Client: This site on an ASCH domain-containing protein mixes aromatic side chains with charged residues and exposed loop backbone. How can an antibody Fv cover the greasy parts while satisfying the polar groups beside them?

The target: MPKLAISVRQPWAWAIVHAGKSVENRSWKKGNPGLKFRGECCVHASKGMTRAEYEDAADFMATLGVTCPAPGDLQRGGIIGITTVADIVTELDSRWFFGPKGLLLRDTRPVDFIPSVGALGFFEWKPTPAESVEAAPKWLQPQPKADQPQPSFQLQLFGSQND

The starting Fv: VH: EVQLVQSGAEVKKPGSSVKVSCKASGGISSKDLFSWVRQAPGQGLEWMGVILPLFGRLNYAQKFQGRVTITADESTSTAYMELSSLRSEDTAVYYCARMKYGKYGPDSWGQGTLVTVSS VL: NFMLTQPHSVSESPGKTVTISCTRSSGDFNLLYIQWYQQRPGSAPTTVIYEADERPSGVPDRFSGSIDSSSNSASLTISGLKTEDEADYYCQSMKFPLLIYVFGGGTKLTVL

Co-folded model of the target and the binder:
């Protein structure tokens, strides 16, 4: 396992590992030491995710033909994969690139979940005991099919505002 | 550097449609985002929507959903905005604006097109 | 949906300094995404600040941008005011991932 990780919010961390998202967007300004990093690192899924963040990302992914998992099926607060930062760019022909910086990722692969506390930038991660995790909010818990969040992917073409 | 030249002023009746053009004199890259922004007399700037031809992405402001159609034609280097079911409150100057993909706001603006809706 | 709030007008004498604020109504403010536009009467807007504090080529260094995370706001500062600075000024942000643009209501700067 690489010693360093980078923390990414869900569902974008899932997309990196499982949906072919080969770029991570960062707003890092000149002088951020992360801009110099190249090499292998773990993909850490952040613990936090708001309902609005999830819904906006899922709606966007639907426009790409990507079915985002239900909120309760997204792993959060730990390591979910390994990737390699190959380069950092300010332009990229990718539907996943929004900038202003793009970390180009290659050789990305899933790993079995390892609970870990996240940190800013590239950080040295350490496993944490699973039993120390706070209970998730109800909308993030796995739920019966009848109560699933209503995705917007079924009827809308890209070009609609989602709120 | 690109210059954006818009079609001329129009006078329209309520219930009709208007189609404003925006020609990029230096050409259109598929990576260019074209936004349409309007400004009613004495009012501020109001975003209407955006097109990114590279991936066929469109997004319209909720207020204009169902009335606005934004298109781009790379072969003629021209973006278009059509607004239907016009009302008097649609009287405004309509701007096109270009942004490069990966940036956070327009870097070029058209000269504006006055659309007057009156009966 | 969030709003960007600006003062309706500000005025100041030539040679002095003015600051125009832009405050987000709700949510965490990503201040790296704030742009500032100048619009002179009868003209299209032009960019004077992008990414909170960067100046495009050709914009005088008396125009500067800053952020204050504790007050959830951004500011445009114009020093050494000139009569040609009399214009409307707009802040703008973008909501990701859907590329939704949000403009402030605009500030009329009068140079007396």

Consultant: At the start, light-chain P97 sits against the target's W12, D56, F60 and F98, while heavy-chain Y101 and Y104 hydrogen-bond to target backbone. Heavy-chain K31 pairs with target D93, and light-chain D53 and E54 with target K29. Numbering is sequential along each chain. None of these binders has been made or tested, so structures and outcomes alike are predictions.

Client: The first design combines heavy-chain N59D and G102L. N59 has no lasting contact, and G102 only grazes the target loop from F97 to P100. What happens?

Consultant: It ranks far worse than the start, with no reliable binding pose. Leucine may crowd that loop, though the new aspartate could also contribute.

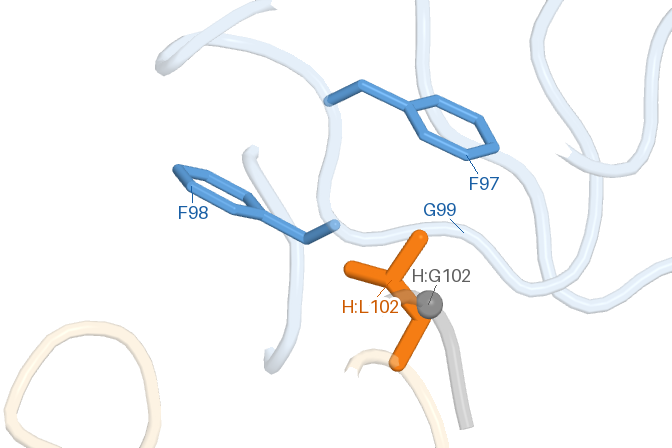
Heavy-chain G102L beside target F97, F98 and G99, with the old side chain gray, the new one orange and target residues blue. Here and below, any dashes link polar atoms that lie close in one sampled model; the text follows the consensus of the predictions, so the two can differ.

Client: What about heavy-chain S29F, in CDR-H1, where serine makes no steady contact?

Consultant: That is predicted to be advantageous and becomes the running best. Phenylalanine makes no steady contact either, but the pose shifts and heavy-chain K100 gains a salt bridge to target E91. The benefit is probably indirect, perhaps through loop shape.

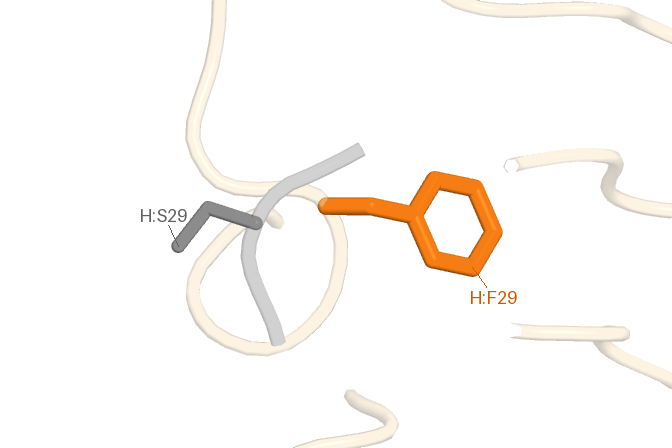
Heavy-chain S29F, with the old binder laid onto the new pose and no target residue close enough to draw.

Client: Light-chain F96, in CDR-L3, rests against target F98. How does F96I fare?

Consultant: It is a better predicted binder, so the change is carried forward. Isoleucine still meets F98. Heavy-chain K31 gains packing against target D93, while light-chain L32 loses its packing against target S27. A more compact hydrophobe may let the interface settle better.

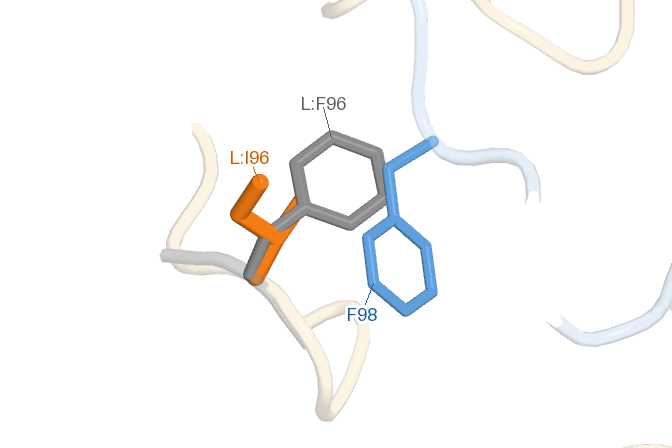
Light-chain F96I beside target F98.

Client: Light-chain L32 now only brushes target S27 and K29. And L32Y?

Consultant: It is predicted to be tolerated, leaving the running best unchanged. Tyrosine lies against K29, but heavy-chain I51 loses contact with target F158, so gain and loss may cancel.

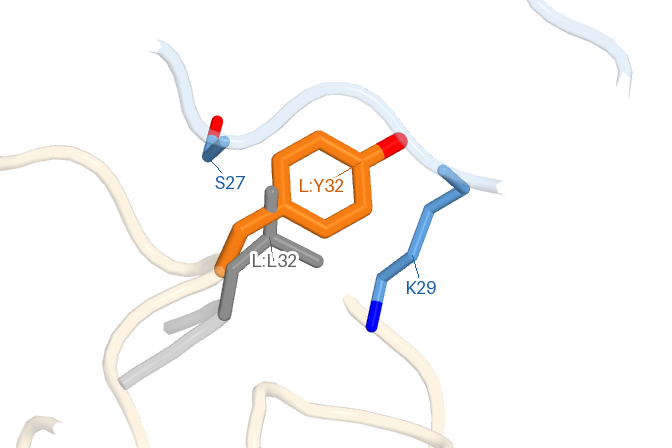
Light-chain L32Y beside target S27 and K29.

Client: What if heavy-chain G102, skimming the target's F97 to P100 loop, takes the change G102S?

Consultant: The design is inferior by the score, and glycine stays. Serine contacts target F97 and the light chain gains polar contacts. However, heavy-chain K31 and F55 stop packing against target D93, and heavy-chain Y101 loses its hydrogen bond to the target S94 backbone. Even a small side chain seems to displace its neighbors.

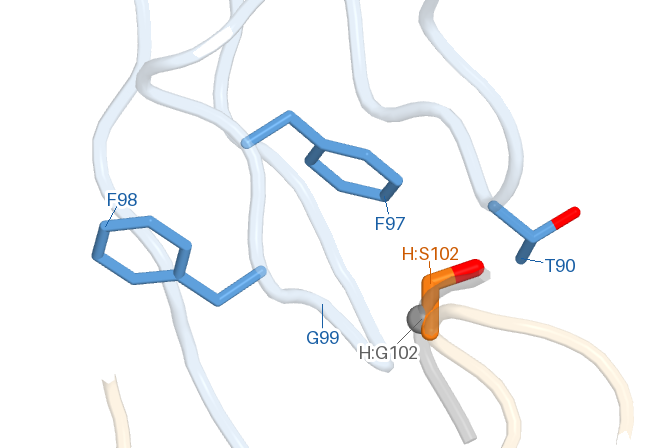
Heavy-chain G102S beside target T90, F97, F98 and G99.

Client: Suppose light-chain L32Y comes with Y33N. The leucine is at the edge of target S27 and K29, and Y33 leans on S27.

Consultant: The pair is predicted to improve binding and joins the running best. In a shifted pose, Y32 covers S27 and K29, while N33 has no steady contact. Heavy-chain I51 leaves target F158, and heavy-chain Y104 loses a hydrogen bond to the target F98 backbone. Since L32Y alone is neutral, Y33N matters, either by itself or perhaps by making room for the new ring.

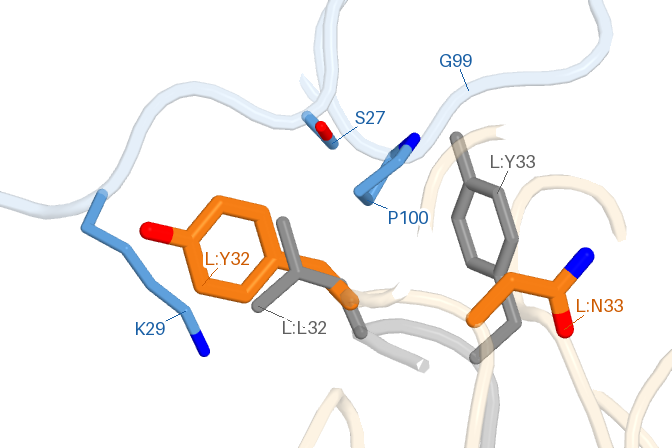
Light-chain L32Y and Y33N near target S27, K29, G99 and P100.

Client: How about light-chain I96F with P97L? I96 touches target F98, and P97 nestles among W12, D56, F60 and F98.

Consultant: That is a far poorer predicted binder. The new residues keep the same partners, but the pose moves, and heavy-chain L54 and K100 lose their packing against target D93 and E91, respectively. Added bulk or the loss of proline's rigidity may be responsible. I96F also undoes an earlier gain, so P97L cannot take all the blame.

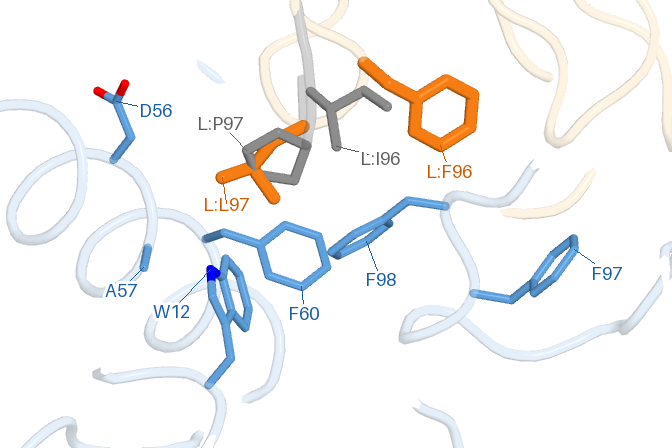
Light-chain I96F and P97L near target W12, D56, F60 and F98.

Client: Heavy-chain L58, in CDR-H2, scarcely reaches target N162. What does L58K do?

Consultant: It ranks about the same and is not kept. Lysine only brushes target L157, which suggests a peripheral position.

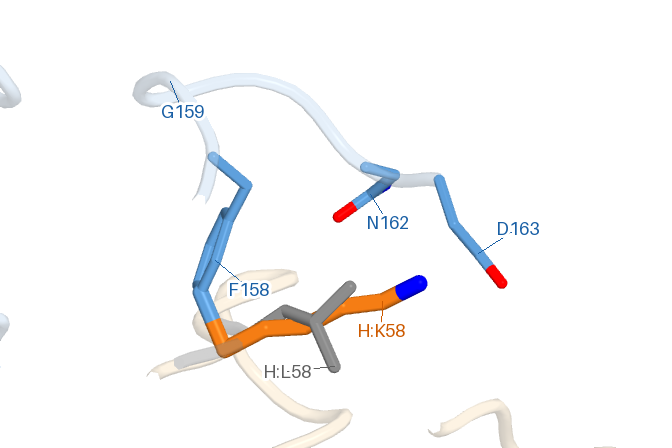
Heavy-chain L58K near target F158, G159, N162 and D163.

Client: And heavy-chain S30R with K31R? S30 has no steady partner, while K31 both lies against target D93 and forms a salt bridge with it.

Consultant: The design is level by the score, so the running best stands. Both arginines form salt bridges with D93, the pose shifts, and heavy-chain Y104 meets target S27. More positive charge may add little where the aspartate is already paired.

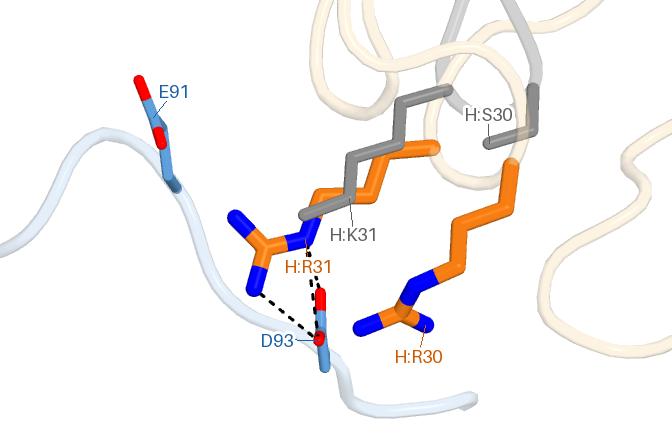
Heavy-chain S30R and K31R near target E91 and D93.

Client: What of heavy-chain G102K, at the glycine lightly touching target F97 through P100?

Consultant: It is predicted to be severely damaging, and no dependable pose emerges. Together with the serine and leucine designs, this suggests that CDR-H3 has little room for a side chain here.

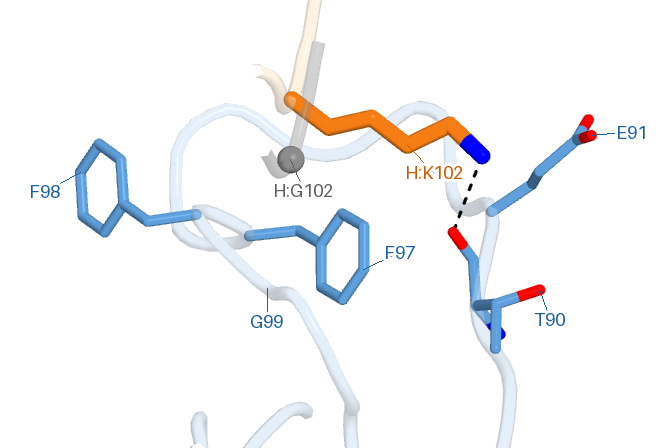
Heavy-chain G102K near target T90, E91, F97, F98 and G99.

Client: Light-chain N30 hydrogen-bonds to target S27, and light-chain L98 grazes target D56. How do N30F and L98P fare together?

Consultant: They rank far worse, and the Fv cannot be placed with confidence. Phenylalanine cannot supply asparagine's side-chain hydrogen bond, and proline may distort CDR-L3. Either could explain it.

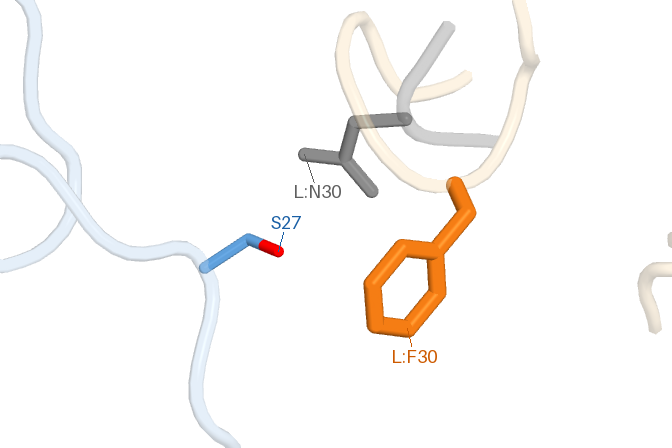
Light-chain N30F near target S27, with the variant laid onto the earlier design's pose.

Client: And light-chain L98P with D53G, where D53 forms a salt bridge to target K29?

Consultant: This is predicted to impair binding greatly, again without a trustworthy pose. Glycine removes a charge partner for K29. L98P is a suspect because both designs share it, but it never appears alone.

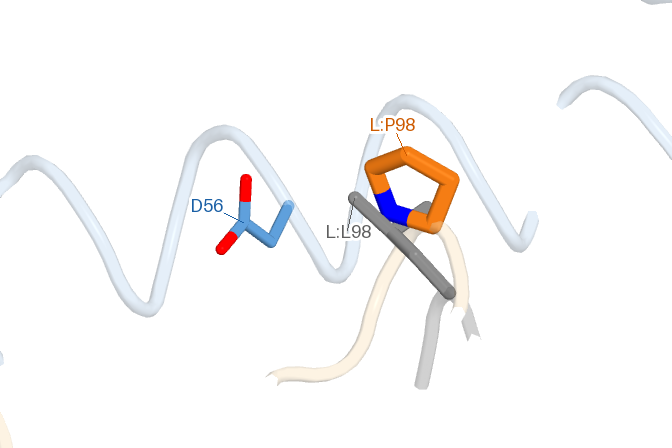
Light-chain L98P near target D56, with the variant laid onto the earlier design's pose.

Client: Light-chain I34 has no sustained target contact. Does I34V matter?

Consultant: It is predicted to be tolerated, though it is not carried forward. Valine also stays off the target, and the fold probably absorbs the small trim.

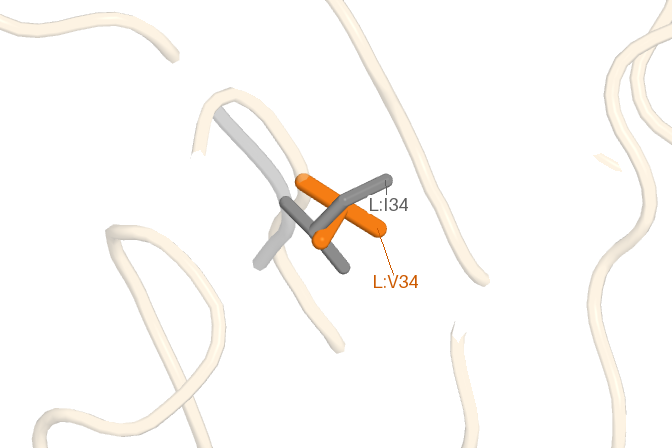
Light-chain I34V, with no target residue close enough to draw.

Client: Heavy-chain F55 lies across target D93, S94 and R95. What about F55T?

Consultant: It is far inferior by the score. Threonine holds no steady contact, the pose shifts, and heavy-chain K31 and L54 both lose D93, although light-chain E51 gains a salt bridge to target K29. The broad ring probably anchors this side of the interface.

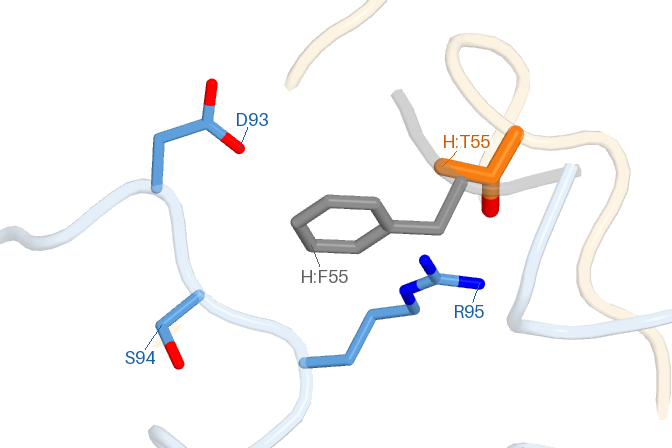
Heavy-chain F55T beside target D93, S94 and R95.

Client: How about heavy-chain K31R with light-chain I96K? The old residues meet target D93 and F98, respectively.

Consultant: The result is a much poorer predicted binder. Arginine keeps the salt bridge, and lysine touches F98 and hydrogen-bonds to its backbone, but the pose shifts and light-chain E51 loses its packing against target P100. Burying a charge beside F98 is a plausible cost, especially as K31R appears in a neutral design, though neither change is isolated.

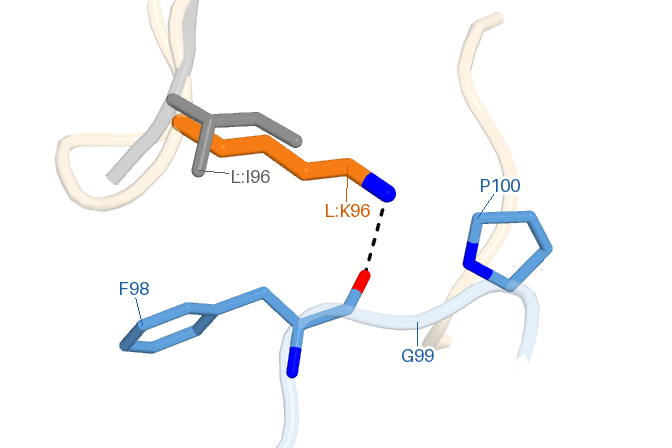
Light-chain I96K near target F98, G99 and P100.

Client: Which design is best overall?

Consultant: The one with heavy-chain S29F and light-chain L32Y, Y33N and F96I. It ranks far better than the start, and its interface is confidently predicted.

Its sequence: VH: EVQLVQSGAEVKKPGSSVKVSCKASGGIFSKDLFSWVRQAPGQGLEWMGVILPLFGRLNYAQKFQGRVTITADESTSTAYMELSSLRSEDTAVYYCARMKYGKYGPDSWGQGTLVTVSS VL: NFMLTQPHSVSESPGKTVTISCTRSSGDFNLYNIQWYQQRPGSAPTTVIYEADERPSGVPDRFSGSIDSSSNSASLTISGLKTEDEADYYCQSMKIPLLIYVFGGGTKLTVL

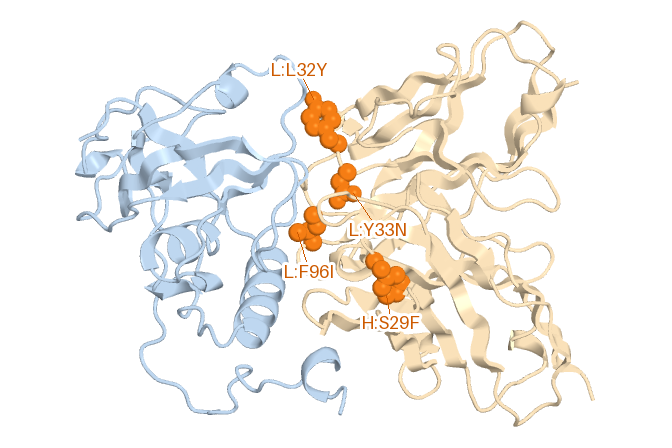
The final complex, with the target pale blue, the binder pale orange and side chains that differ from the start as orange spheres.

Client: So what does this target want from a binder?

Consultant: The predictions favor compact nonpolar residues, light-chain I96 and P97, on the target's W12, F60 and F98 patch. They favor an aromatic heavy-chain F55 across target D93 to R95, and heavy-chain Y101 and Y104 bonding to loop backbone, with glycine at 102.

Around these, the best model matches charges: heavy-chain K31 and K100 with target D93 and E91, light-chain K95 with target D56, and light-chain D53 and E54 with target K29. Light-chain N30 and Y32 engage target S27, with the smaller N33 alongside, while heavy-chain F29 seems to help indirectly.

The predictions argue against enlarging heavy-chain G102 or trading F55 for a small polar residue. Less certainly, because those changes come in pairs, they disfavor charge at light-chain 96, extra bulk at 97, proline at 98, and removing the polar contacts of light-chain N30 or D53.